Q: An arginine stands out on a helix otherwise rich in alanine and glutamate where this nanobody meets its target, the Fe-S oxidoreductase from Leucobacter ruminantium.

The target sequence is: MQLGSRWAAGAEPHRAVPPQLHRLIAEQEAAHPDAASWTLTWLEGRPRCALDDLVIVTLDGAGLAIVESESESSEDDWLD

The starting nanobody is: EVQLVESGGGLVQAGGSLRLSCVASGIIVSSYKMAWYRQPPGNERDWVATIWGDLLVYADSVKGRFTVSRDNAKNTLYLQMNSLEPEDTATYYCWDALNKIWGQGTLVTVSS

Here is the predicted structure of the unmutated complex.
């Protein structure tokens, strides 16, 4: 388990956030001007920056910066 | 108390240029993520550009025509608008991303 860090939307990102995510972070803040905070968590060594419950800015398997929607719940039809 | 005051709006002919100013108090603009937005009459507010340190990001609709800059001695953010078109008509706002503060806006009207 990795502990996350939190910072206010619009502030300088936490020092552990890779700089290649900064452009997308700024873009998502602009797209969601009323959003309050980012939360940095780690999934299998990859940073995940969640803006409230709206979007996640992260690195994909190739190391490219991407934006994901907040749809990580287990709502799949498949139980087996 | 954080305040942002836009100015420099007015009536300009298509193809013309205009420079908007946003004077800030209560913050140092060079230390904050700052942005310009615009709201065309009867429409939603649209993002125009963001400046944060050396990072400058522009909406596709204004790339190559608009430039954001700042004058740290005057604590002022600028939006230089060139090659203006009637669809650029809007009230322009500056925005402080951290404190969530909007200015009162300055109206730009581009005549055909």
């Amino acid at each position: 388990m990795q502990l996350g860090s939190r910072w206010a939307a619009g502030a300088e990102p936490h020092r552990a956030v890779p700089p290649q995510l900064h452009r997308l972070i700024a873009e998502q803040e602009a797209a969601h001007p009323d959003a309050a905070s980012w939360t940095l968590t780690w999934l299998e060594g990859r940073p995940r920056c969640a803006l409230d419950d709206l979007v996640i800015v992260t690195l994909d398997g190739a190391g490219l910066a991407i934006v994901e929607s907040e749809s990580e719940s287990s709502e799949d039809d498949w139980l087996d | 108390e954080v305040q942002l005051v836009e100015s420099g709006g007015g009536l300009v002919q298509a193809g013309g240029s205009l420079r908007l100013s946003c004077v800030a108090s209560g913050i140092i603009v060079s230390s904050y993520k700052m942005a310009w937005y615009r709201q065309p009459p009867g429409n939603e507010r649209d993002w125009v550009a963001t400046i944060w340190g050396d990072l400058l990001v522009y909406a596709d609709s204004v790339k190559g025509r608009f430039t954001v800059s700042r004058d740290n001695a005057k604590n002022t953010l600028y939006l230089q608008m060139n090659s203006l078109e009637p669809e650029d008509t809007a009230t322009y706002y500056c925005w402080d991303a951290l404190n969530k503060i909007w200015g009162q806006g300055t109206l730009v009207t581009v005549s055909s």

How do they fit together?

A: The structures and binding effects here all come from computation, and none is an experimental result. Numbering runs sequentially along each chain, with no antibody scheme.

That arginine is target R23, and the binder's CDR2 residues L55 and V57 rest against it. Farther along the helix, target E29 forms a salt bridge with binder K33, while target A30 meets framework residues Y37 and W47. Binder W52 lies against target E12, P13 and H22. In CDR3, L98 covers target G10 and A11, and K100 hydrogen-bonds to the backbone of target A9 and A35.

Q: The first step is M34L in the binder. How is binding affected?

A: Positively, in the prediction, so M34L becomes the incumbent, the best design so far and the base for the next replacement. Neither side chain at this CDR1 position keeps a steady contact with the target. Binder K63 is no longer close to the like-charged target R23, which might help, but the contacts offer no direct explanation.

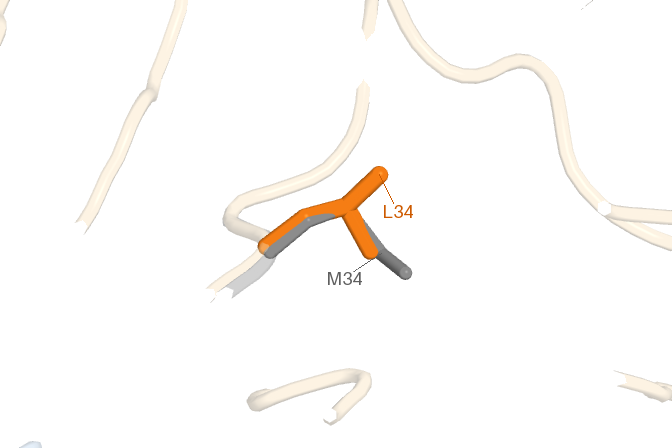
M34L has no target residue near enough to draw; close-ups show the old side chain in gray, the new one in orange and target residues in blue. Only one of the repeated predictions is pictured each time, with dashes for its possible hydrogen bonds; the text counts only contacts that most of the models share.

Q: I only have budget for variants that improve binding. Does I28T/S31N qualify?

A: It doesn't; predicted binding is about flat, and the incumbent stays. Neither CDR1 position engages the target steadily before or after, which may be why the replacements matter so little. Binder K100 loses its hydrogen bond to target A9 at no evident cost.

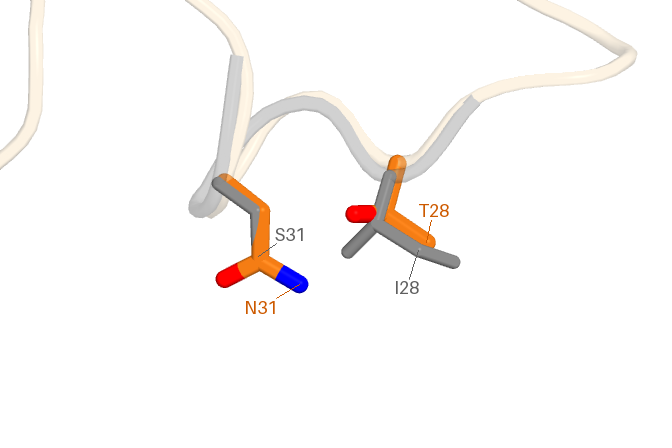
I28T/S31N is shown with no target residue within drawing range.

Q: Does T50M/L98M retain less affinity than the incumbent?

A: Yes, it is predicted to retain less, and it is dropped. In CDR2, T50 only grazes target A30, whereas M50 rests on target A26. In CDR3, M98 keeps leucine's contact with target A11 but loses G10. Binder K33 gains a hydrogen bond to the backbone of target A11. Poorer coverage of the loop may outweigh the gains, though neither replacement can be blamed alone.

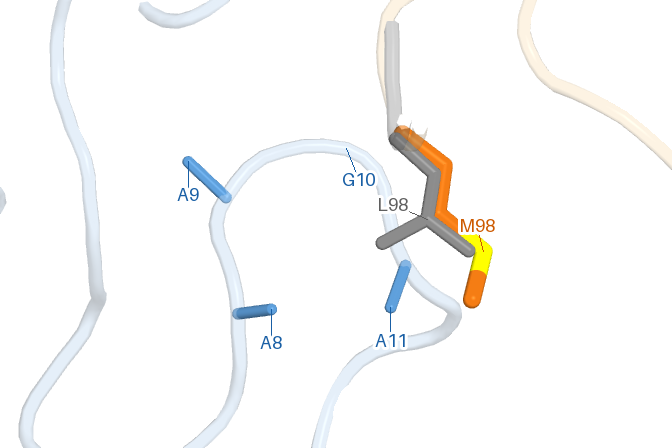
L98M is shown beside target A8, A9, G10 and A11.

Q: What does L55Y/V57I do to binding?

A: Not much, as modelled, so the incumbent stands. Binder Y55 keeps the contact with target R23 and adds H22, while binder I57 sits against target R23 and E27 just as valine does. The larger side chains cover much the same stretch of helix for no net benefit.

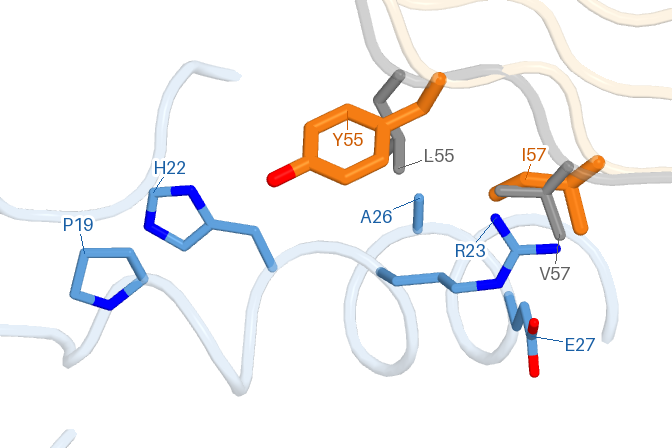
L55Y/V57I is shown with target P19, H22, R23, A26 and E27.

Q: Does L98N earn a place in my budget?

A: It doesn't; predicted binding goes down sharply. Leucine lies on target G10 and A11, but with asparagine the binder has no reliable placement, so its contacts are unknown. A shorter, polar side chain is plausibly a poor cover for glycine and alanine.

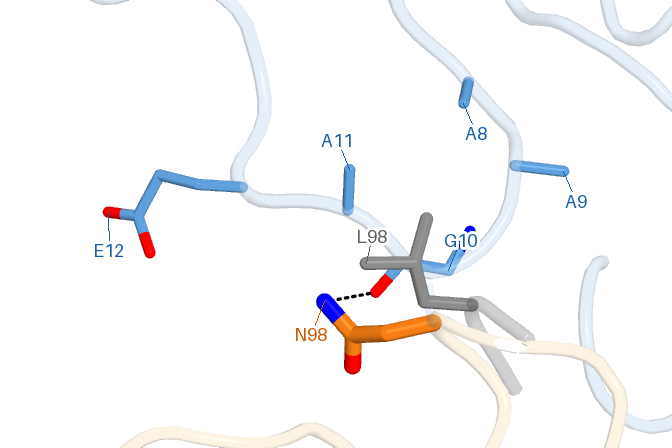
L98N is shown with the target loop from A8 to E12.

Q: Does L98F hold less affinity than the incumbent?

A: Yes, far less is expected. The ring keeps the contacts with target G10 and A11 and also reaches A8, while binder K100 trades its backbone hydrogen bond with target A9 for one with target P33. The extra bulk may shift how CDR3 sits, so touching more of the target need not mean fitting it better. L98 stays.

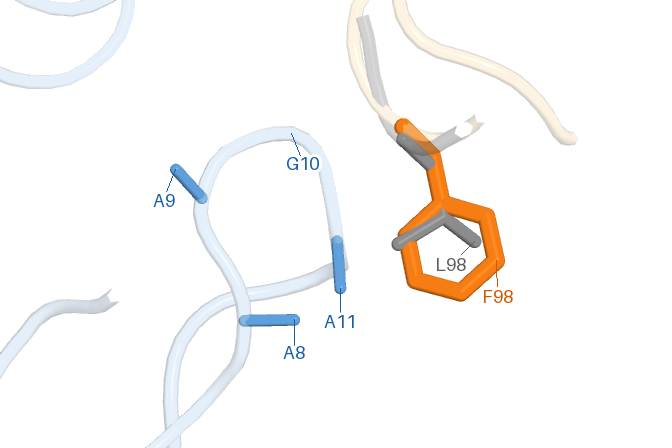
L98F is shown next to target A8, A9, G10 and A11.

Q: How is binding affected by L55Q?

A: Negatively, by the prediction. Leucine lies against target R23, probably along the nonpolar stem of its side chain, whereas glutamine finds no lasting partner. Binder W52 also leaves target E12 and P13 and picks up A26, so the effect seems to spread through CDR2. L55 is kept.

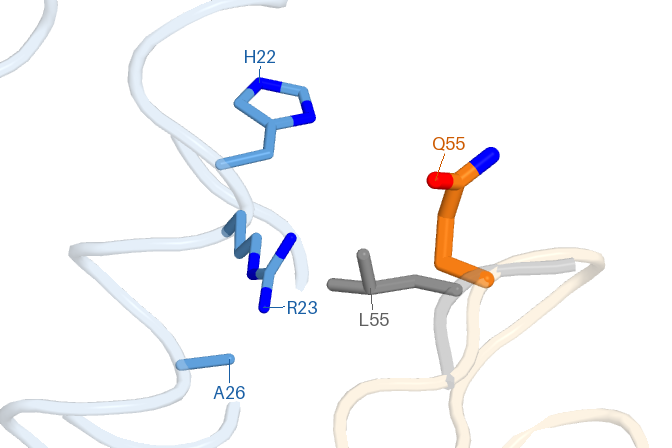
L55Q is shown with target H22, R23 and A26.

Q: Does L55Y alone qualify as an improvement?

A: It doesn't; computed binding falls steeply, and the incumbent stays. Tyrosine touches target R23 as leucine does, so the contacts don't explain the size of the loss. Alongside V57I it also reaches target H22 and the pair is about neutral, which suggests that I57 compensates for it.

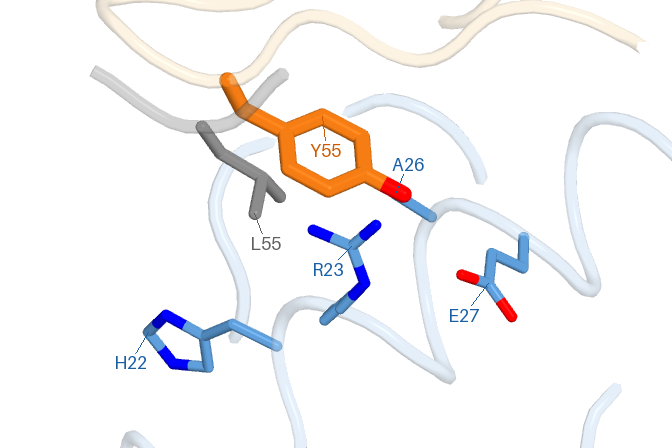
L55Y is shown with target H22, R23, A26 and E27.

Q: Does A97E retain less affinity than the incumbent?

A: Yes, it is predicted to retain far less, and it is set aside. This CDR3 alanine just brushes target A9 and G10, and with glutamate no dependable bound arrangement emerges. The longer side chain may crowd the loop, and its charge may be repelled by target E29.

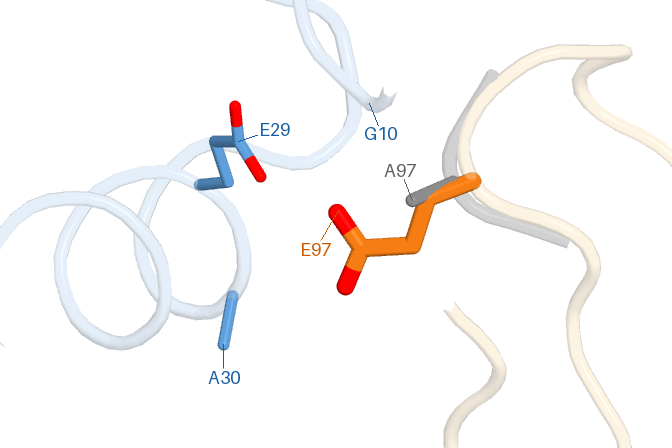
A97E is shown with target G10, E29 and A30.

Q: How does binding respond to W52K?

A: Very negatively, in the model, so W52 stays. Tryptophan spans target E12 and P13 in the loop and H22 in the helix, while the lysine variant cannot be placed with confidence. A broad, flat ring probably offers a surface that a thin, flexible chain cannot, even one opposite in charge to target E12.

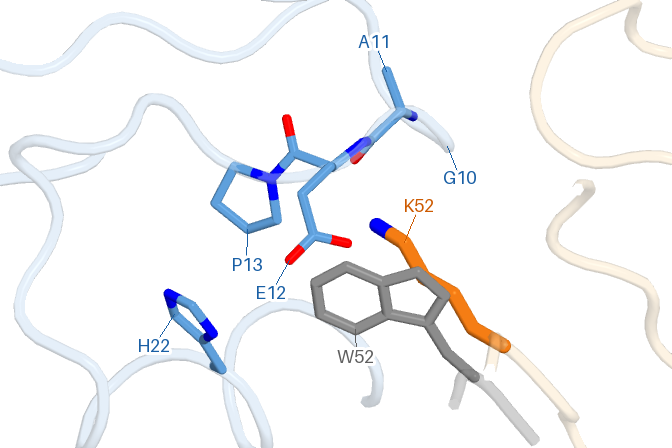
W52K is shown with target G10, A11, E12, P13 and H22.

Q: Is T50I/A97V worth paying for?

A: It is; predicted binding goes up, and this becomes the incumbent, with M34L carried along. Where threonine only skims target A30, I50 settles on A26 and A30, a nonpolar match for their methyl groups. V97 presses on target G10 and E29, in place of alanine's light touch on A9 and G10.

Elsewhere, binder W47 gains target E27, binder K100 swaps its bond to target A9 for one to P33, and binder K63 is again near target R23. This step alone cannot say which replacement helps.

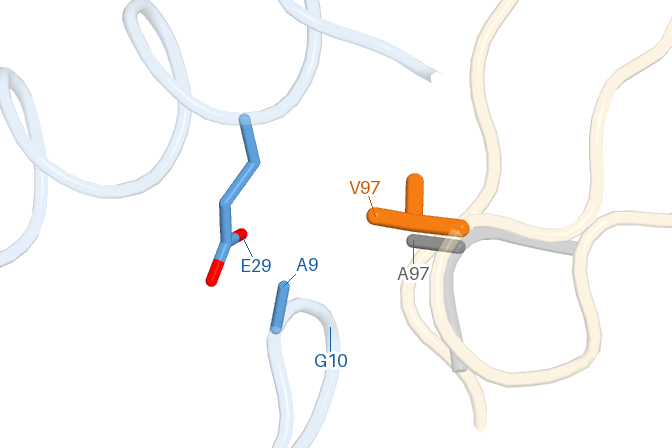
A97V is shown with target A9, G10 and E29.

Q: Does W52M/L55F keep less affinity than this new incumbent?

A: Yes, it is expected to keep less, and it is not adopted. Binder M52 holds on to target E12 but gives up tryptophan's contacts with P13 and H22. Binder F55 extends beyond target R23 to H22 and A26. Losing the tryptophan ring is a plausible cause, in line with W52K, but the phenylalanine could also contribute.

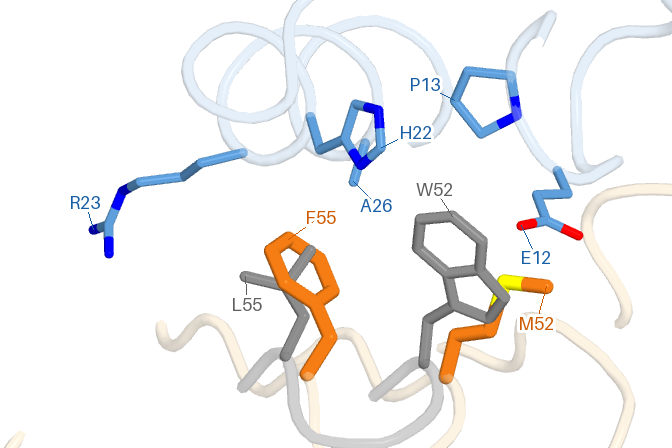
W52M/L55F is shown with target E12, P13, H22, R23 and A26.

Q: How is binding affected by L55E?

A: It isn't, really, in the prediction, so L55 remains. Glutamate turns leucine's nonpolar contact with target R23 into a salt bridge, and binder K33 gains target A26. Meanwhile binder W52 leaves target E12, P13 and H22 for R23 and A26. The charge pairing and that rearrangement may roughly cancel.

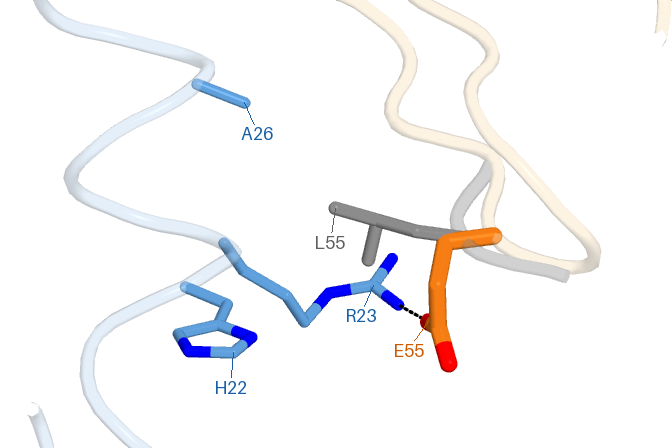
L55E is shown beside target H22, R23 and A26.

Q: Does L56F make the cut for my budget?

A: It doesn't; modelled binding is essentially flat, and the incumbent is unchanged. Leucine and phenylalanine at this CDR2 position both merely graze target R23, so the ring seems to have little to act on.

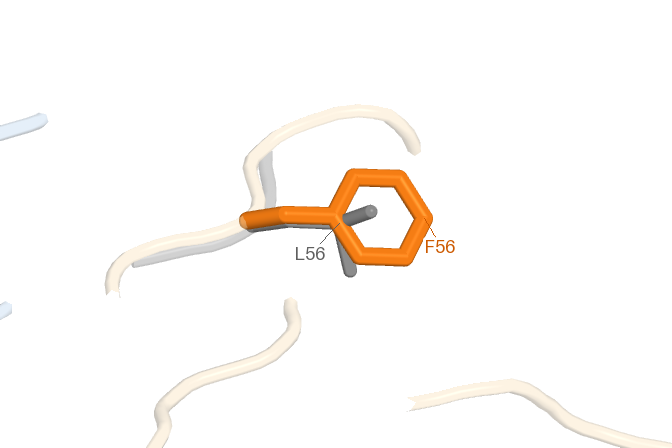
L56F is shown with no target residue close enough to include.

Q: Does I50V/L98V retain less affinity than the incumbent?

A: Yes, far less, as computed, and it is dropped. Both side chains lose a carbon. Binder V50 now scarcely reaches target A26 and A30, and binder V98 keeps target G10 but loses A11. Binder V97 also loses target E29. Valine appears too short to reach these small residues well, though the loss cannot be divided between the replacements.

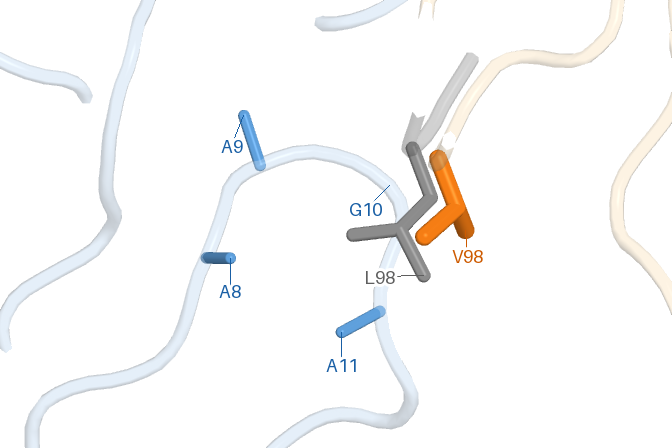
L98V is shown with target A8, A9, G10 and A11.

Q: What happens to binding with L56V?

A: Little change is predicted, and the incumbent stays. Valine, like leucine, makes only glancing contact with target R23, and binder W47 gains target A31 without clear benefit. With both a larger and a smaller side chain tolerated, position 56 looks peripheral.

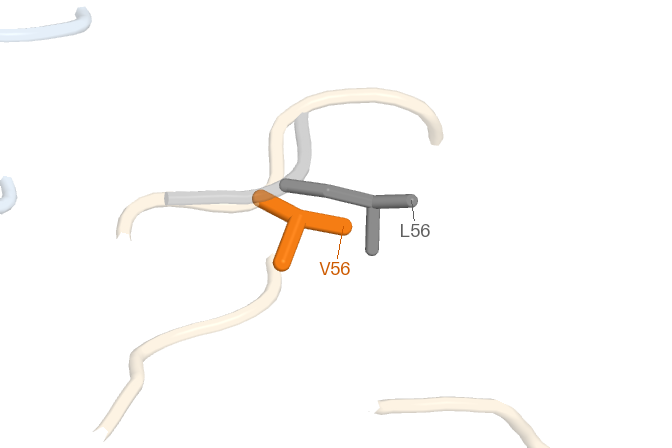
L56V is shown with no target residue near enough to appear.

Q: Does V97A qualify for the budget?

A: It qualifies; predicted binding goes up, and it becomes the incumbent. Alanine gives up valine's contacts with target G10 and E29 and again just brushes A9 and G10. Binder K33 gains a hydrogen bond to the backbone of target A11 and a contact with A26, and binder W95 reaches target E29, though binder K100 loses its bond to target P33.

The smaller side chain may let its neighbors settle closer. This reversal also isolates T50I as the source of the gain from T50I/A97V.

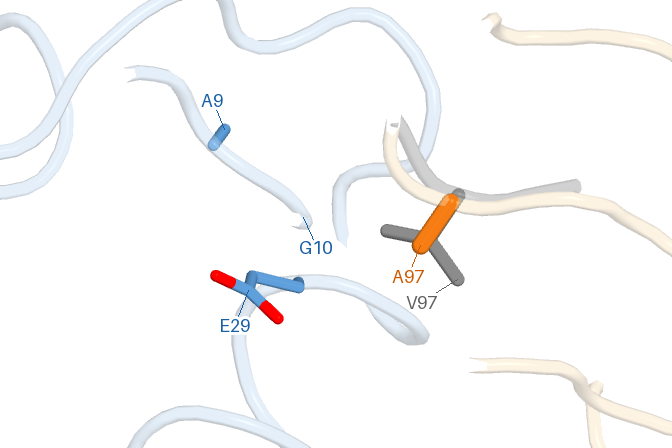
V97A is shown with target A9, G10 and E29.

Q: Which design comes out best overall?

A: The one carrying M34L/T50I. It is predicted to bind far better than the start, and its interface is modelled with confidence.

Its sequence is: EVQLVESGGGLVQAGGSLRLSCVASGIIVSSYKLAWYRQPPGNERDWVAIIWGDLLVYADSVKGRFTVSRDNAKNTLYLQMNSLEPEDTATYYCWDALNKIWGQGTLVTVSS

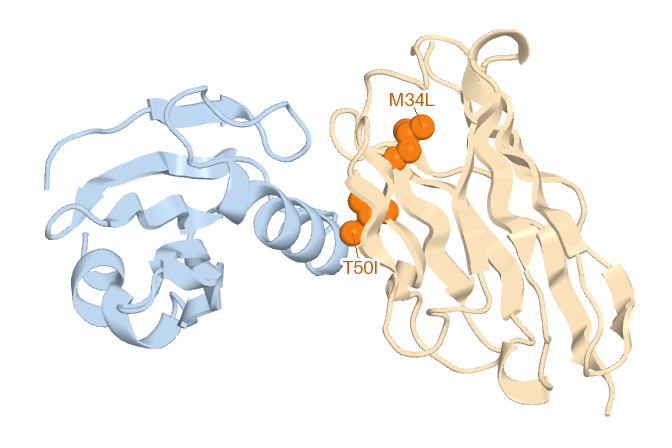
The whole final complex is shown with the target in pale blue, the binder in pale orange and the side chains changed by M34L/T50I as orange spheres.

Q: What does this target want from a binder?

A: The predictions favor nonpolar side chains closely sized to a surface of small residues. On the binder, that means isoleucine at 50 over target A26 and A30, leucine at 98 over target G10 and A11, and a small alanine at 97. They also favor tryptophan at 52 to span loop and helix, and leucine at 34 for reasons the contacts leave open. Against target R23, leucine suits position 55, and glutamate does about as well.

Binder K33 supplies the salt bridge to target E29, Y37 and K100 bond to the target's backbone, and W47, W95 and W102 add aromatic surface, although no step tests these positions. The replacements tried at binder 28, 31 and 56 make little difference.

The predictions argue against lysine at 52, glutamine or an unaccompanied tyrosine at 55, glutamate or valine at 97, and asparagine or phenylalanine at 98. They also disfavor W52M/L55F, and changing 50 and 98 together to methionine or to valine.